The starting design was a 72-residue minibinder directed against Sm protein G from Ogataea. Every structure and binding outcome described here was computed, and none was measured.

Target sequence: MVSTPELKKFVDKNLKITLNSSRVVRGRLAGYDLFLNLNLSDAVELITNKQSTDEVKVGSCIIRGNSVISIEPVE

Starting binder sequence: DRPAALAEVRRVMREFGLNPDDHIIEIEEEVPEPNLTDYVVAATHKRTGQIYRFKLYVDKNGEAHVDYVQIQ

A model of the two together, with the target as the first chain:
Amino acid sequence: MVSTPELKKFVDKNLKITLNSSRVVRGRLAGYDLFLNLNLSDAVELITNKQSTDEVKVGSCIIRGNSVISIEPVE
Amino acid sequence: DRPAALAEVRRVMREFGLNPDDHIIEIEEEVPEPNLTDYVVAATHKRTGQIYRFKLYVDKNGEAHVDYVQIQ
């Protein structure tokens, strides 16, 4: 689990977030709370099929902190 | 398991400081999979029309898990 000080460095950065369900969401970190729920802007869900990776627009969303496996900065 | 999905959405709404009773809560999608059922549940505020869409699943044990909430 990523701690609050580590998340501060990621504010306004684009992040690739992998969830327990195997869902993958990419978006810009706009904020977070004490439970590490992540508020993302301009988010998309990445759907990987056998042939391709599709992006489905999500926009503004809150990622449940307890569903996060990993957070990877991207740019 | 529709009751489990709806119950978890209401619980998560309270965690976010939202009152579930101020919203119309509807299941928009139910997609059975071999080991879980995927749900999309929309909560629409009765007065303002603000929409929150919950992406969640219910596993084989009947336990619901919210992945993320899309804010419309």
């Amino acid at each position: 689990m990523v701690s609050t000080p580590e998340l501060k460095k990621f504010v306004d950065k684009n992040l690739k977030i992998t969830l327990n369900s195997s869902r993958v969401v990419r978006g810009r970190l706009a904020g977070y709370d004490l439970f590490l729920n992540l508020n993302l802007s301009d988010a998309v869900e990445l759907i990987t099929n056998k042939q391709s990776t599709d992006e489905v627009k999500v926009g503004s969303c809150i990622i449940r902190g307890n569903s996060v496996i990993s957070i990877e900065p991207v740019e | 398991d529709r009751p489990a999905a709806l119950a978890e959405v209401r619980r998560v709404m309270r965690e976010f400081g939202l009152n579930p009773d101020d919203h119309i809560i509807e299941i928009e999608e139910e997609v059975p999979e071999p080991n879980l059922t995927d749900y999309v549940v929309a909560a629409t505020h009765k007065r303002t029309g603000q929409i929150y869409r919950f992406k969640l699943y219910v596993d084989k044990n009947g336990e619901a898990h919210v992945d993320y909430v899309q804010i419309q």

The binder's fourth strand lay along a target strand, with D67, V69 and I71 forming backbone hydrogen bonds to target R64, I62 and S60, respectively. Binder Y68 covered target V25, V58, C61 and I63 and hydrogen-bonded to target E45. Binder D38 and D67 formed salt bridges with target R23, while V12 and E15, on the binder's first helix, met target R64.

In the first candidate, Q70E, predicted binding dropped. Binder Q70 had rested against target V58 and hydrogen-bonded to its backbone. Glutamate kept the packing but lost the bond, probably because a carboxylate cannot donate a hydrogen as an amide does.

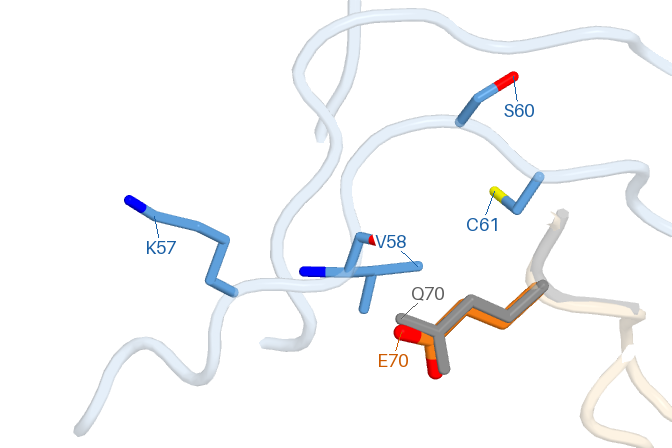
Q70E is shown with the old side chain in gray, the new one in orange and target K57, V58, S60 and C61 in blue. Here and below, any dashes link polar atoms that lie close in one sampled model; the text follows the consensus of the predictions, so the two can differ.

The binder with Q70L was expected to bind far less avidly than the running best, still the starting design. It could not be placed reliably on the target. Leucine also lacks a side-chain donor, although that does not explain why it fared worse than glutamate.

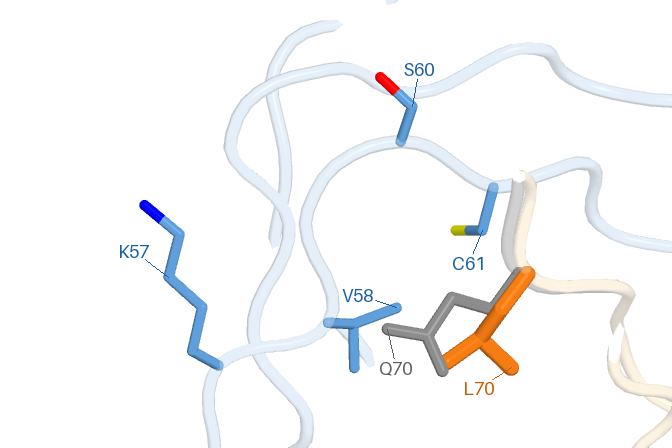
Q70L is shown beside target K57, V58, S60 and C61.

When V12D+Y57P+D67P was applied, modelled binding weakened greatly, leaving no dependable complex. Aspartate put a charge where binder V12 had touched target R64, and prolines replaced two strand residues that had met target S21. Proline lacks the backbone hydrogen used in strand pairing, a plausible cause, but the three effects could not be separated.

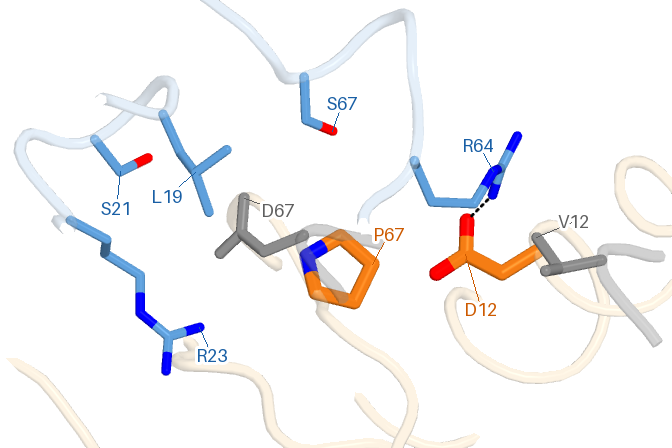
D67P and V12D are shown with target L19, S21, R23, R64 and S67.

Given Y68E, predicted binding fell sharply, and the binder's position became uncertain. The change replaced the ring covering target V25, V58, C61 and I63 with a charge, which presumably suited neither that nonpolar patch nor the adjacent target E45.

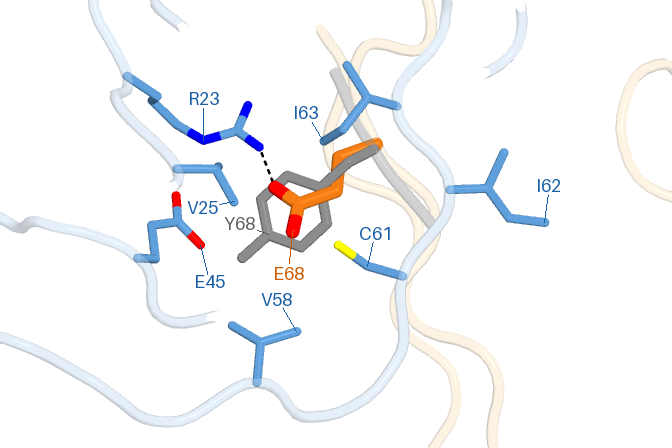
Y68E is shown with target residues including V25, E45, V58, C61 and I63.

The candidate with D38W+D67H+Q70F was predicted to bind much less avidly than the running best. No trustworthy arrangement emerged. Both acidic partners of target R23 were gone, as was the amide bonded to target V58, so no single change could be blamed.

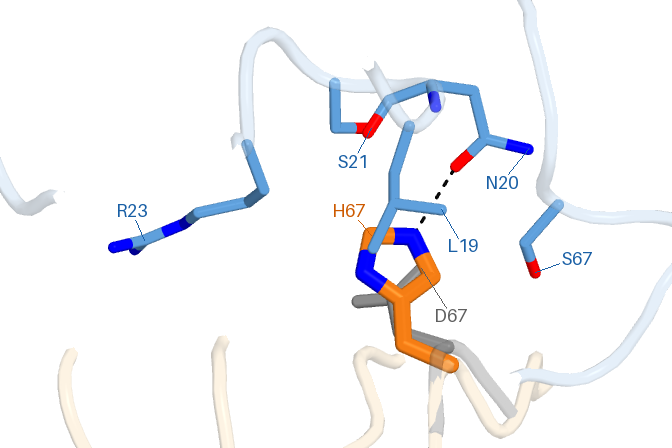
D67H is shown with target L19, N20, S21, R23 and S67.

With V66Y, the computed association weakened. This fourth-strand position kept its contacts with target R64 and S67 and gained a hydrogen bond to the backbone of target I62, while other contacts formed around target R23. However, binder V12 and E15 both lost hold of target R64, suggesting that the larger ring disturbed the helix's approach.

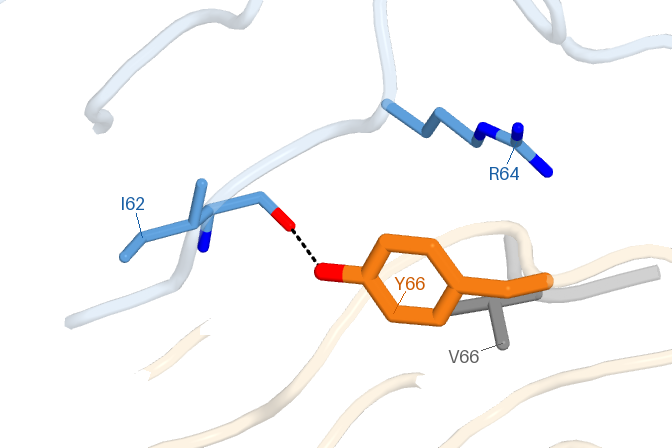
V66Y is shown beside target I62 and R64.

Given A5V+Y68I+Q70R, predicted binding declined. Binder I68 reached target L19 but gave up target V25, V58 and E45, and binder I71 lost its packing. Binder R70 preserved the glutamine's contacts, and position 5 made no lasting contact. Loss of the tyrosine was a likely cause, though not an isolated one.

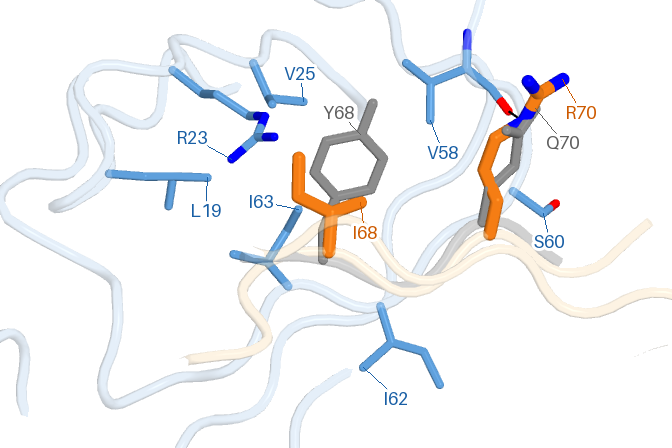
Y68I and Q70R are shown with target residues including L19, V25, V58 and I63.

The binder with D67A was expected to bind about as avidly as the running best and was not retained. Alanine gave up the contacts with target L19, S21 and R23 but kept the backbone bond to target R64. The aspartate side chain apparently contributed little overall, perhaps because its polar bonds only repaid the cost of shedding water.

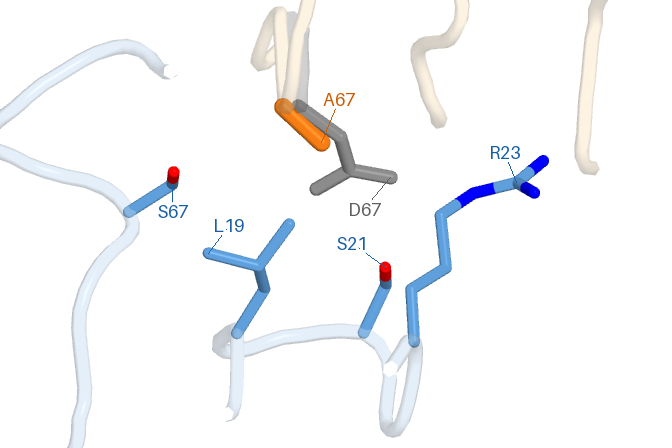
D67A is shown with target L19, S21, R23 and S67.

When F16L was applied, predicted binding strengthened. On the binder's first helix, phenylalanine had only grazed target I62 and R64, whereas leucine settled against I62. Its branched side chain probably fitted that nonpolar surface better than a flat ring. This candidate became the running best.

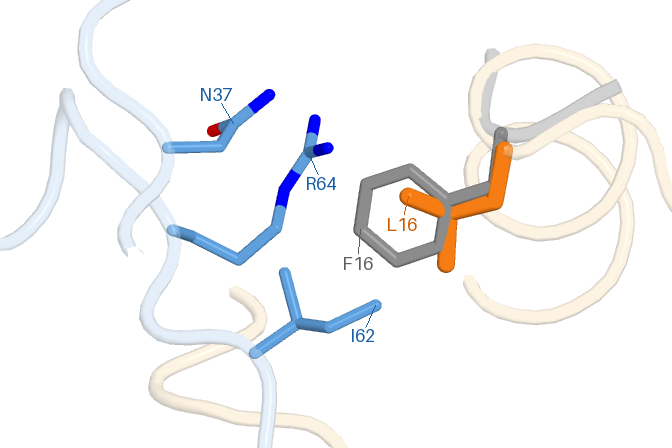
F16L is shown beside target N37, I62 and R64.

Given E33R, modelled binding stayed roughly level, and the change was set aside. Neither residue at this first-strand position held a steady contact with the target. Elsewhere, binder D67 exchanged packing against target R23 for a hydrogen bond to target S67.

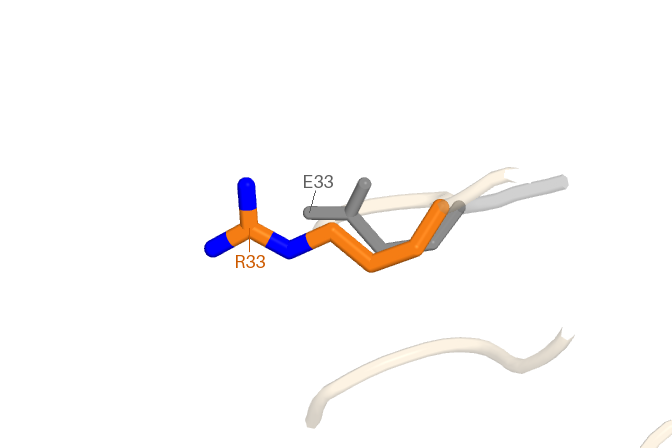
E33R is shown with no target residue near enough to be drawn.

The candidate with K55F was predicted to bind about as avidly as the running best, which was kept. On the binder's third strand, phenylalanine lay against target R23 where lysine had merely brushed it, but the closer contact brought no evident gain.

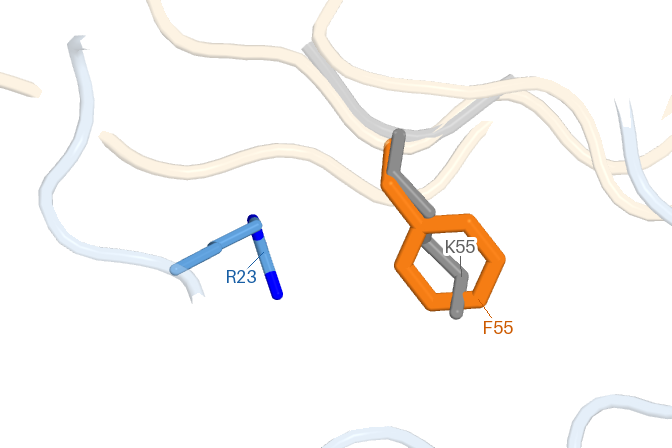
K55F is shown beside target R23.

When Y68I+Q70R+I71P was applied, computed binding weakened severely. Binder I68 lost the tyrosine's contacts with target R23, V25, E45 and V58, and binder R70 made no hydrogen bond to V58. Binder P71 lost the backbone bond to target S60, so the end of the paired strand may have loosened, compounding the other losses.

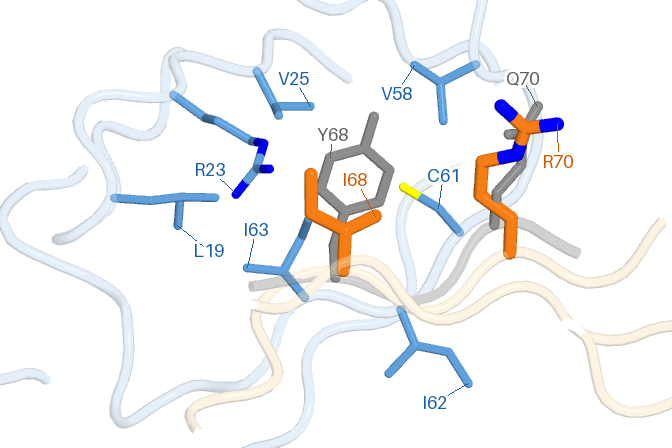
Y68I and Q70R are shown with target residues including L19, R23, V25, V58 and I63.

Given A5V+K55F+D67E, predicted binding rose, and all three changes entered the running best. One methylene longer than aspartate, binder E67 kept the salt bridge to target R23, added hydrogen bonds to the backbone of target N20 and S21, and packed against target S21 and S67. Binder Y57 also met target N20. Since binder V5 had no steady contact and K55F alone had been neutral, glutamate's reach was the likeliest explanation, although it was not tested alone.

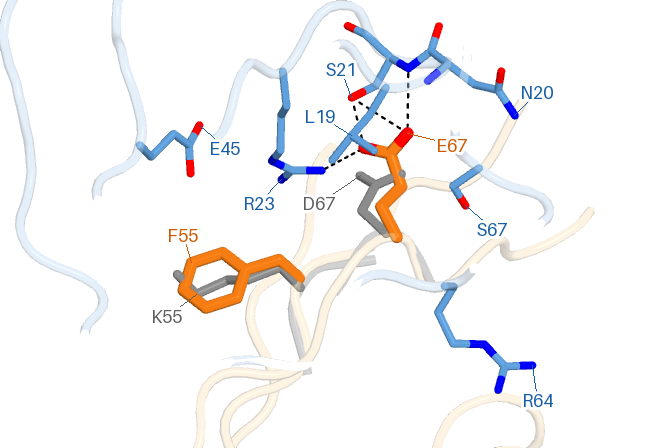
D67E and K55F are shown with target residues including N20, S21, R23, E45 and S67.

On this background, the binder with E33R was expected to bind more avidly than the running best, and it took that place. Arginine now hydrogen-bonded to the backbone of target S21, where glutamate had made no lasting contact. The same change had earlier been neutral, so its value seemingly depended on the intervening changes, perhaps on binder E67 holding the same loop.

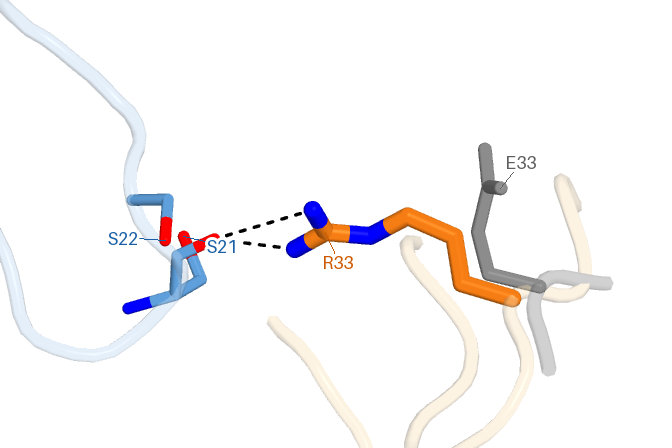
E33R is shown beside target S21 and S22.

When P3E+E67D+Q70R was applied, modelled binding weakened. Binder D67 still paired with target R23 but no longer bonded to the backbone of target N20 and S21. Binder E3 had no stable contact and R70 retained the glutamine's interactions, which pointed tentatively to the shorter acid.

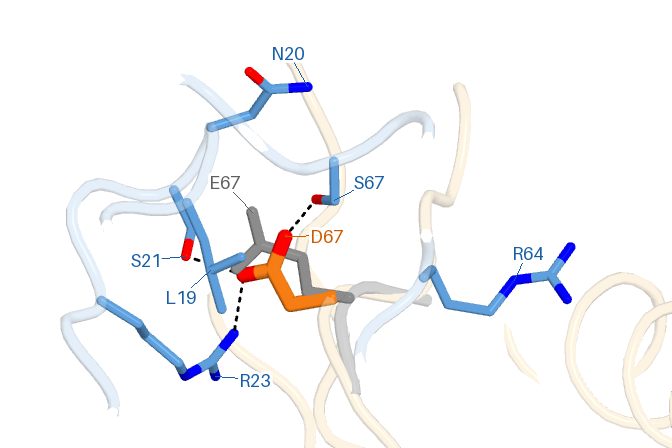
E67D is shown with target L19, N20, S21, R23, R64 and S67.

Given A4V+H23F+E67D, predicted binding dropped. Binder positions 4 and 23 made no persistent target contact before or after, while aspartate again lost the bonds to the target loop's backbone. The repetition supported a role for side-chain length, without excluding effects of the accompanying changes.

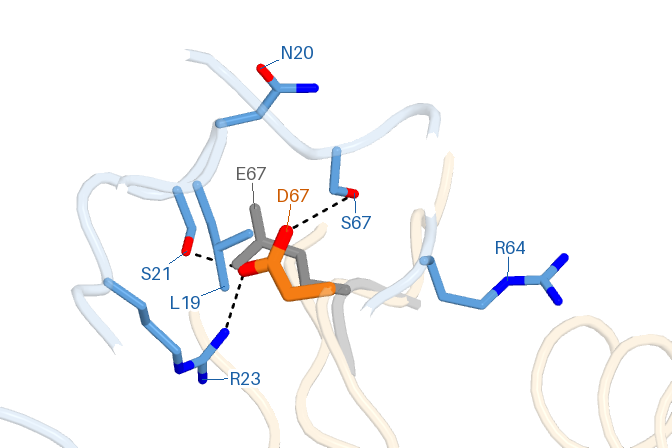
E67D is shown amid target L19, N20, S21, R23, R64 and S67.

The binder with E67R was predicted to bind less avidly than the running best. Arginine still reached the backbone of target N20, but it placed a positive charge beside target R23 where a salt bridge had been. Binder R33 and L36 also lost their contacts with target S21. Repulsion and a poorer fit to the loop probably both contributed.

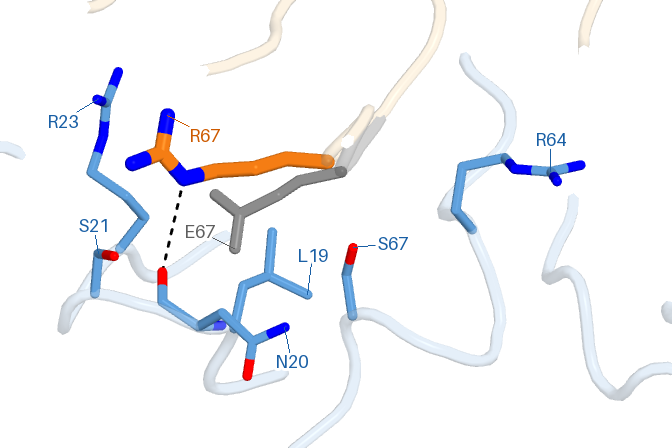
E67R is shown with target L19, N20, S21, R23, R64 and S67.

When F55K was applied, computed binding persisted essentially unchanged, and the running best kept its phenylalanine. Lysine lay against target R23 as the ring had, although binder D38 lost its packing there, again suggesting that position 55 accepted either residue.

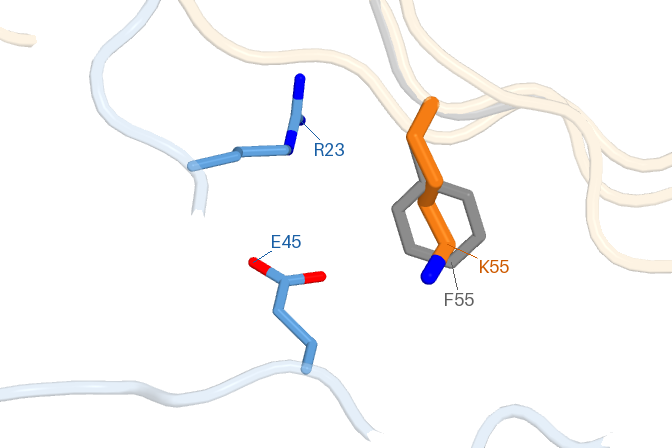
F55K is shown beside target R23 and E45.

The best design overall carried A5V+F16L+E33R+K55F+D67E. Its interface was modelled with confidence, and it was predicted to bind far better than the starting design.

Final binder sequence: DRPAVLAEVRRVMRELGLNPDDHIIEIEEEVPRPNLTDYVVAATHKRTGQIYRFFLYVDKNGEAHVEYVQIQ

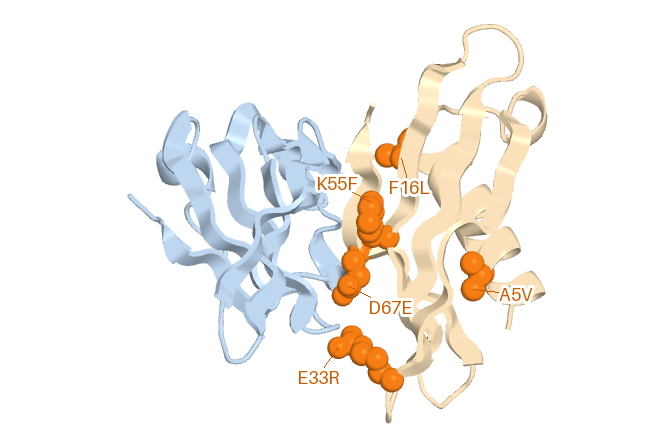
The whole final complex is shown with the target in pale blue, the binder in pale orange and the side chains that differ from the start as orange spheres.

Taken together, the predictions favored a binder whose fourth strand paired with target S60, I62 and R64 through positions 71, 69 and 67. They preferred tyrosine at binder position 68, covering a nonpolar patch while bonding to target E45, and glutamine at 70, donating a hydrogen bond to the backbone of target V58. The best designs had glutamate at 67, acidic enough to pair with target R23 and long enough to reach the backbone of target N20 and S21, and in that setting arginine at binder position 33 helped. Leucine at binder position 16 suited target I62, while position 55 tolerated lysine or phenylalanine. Within the binder, the predictions disfavored a bulky tyrosine at 66, arginine at 67, an acid at 68, glutamate or leucine at 70, and the combinations that put proline into the interface strands.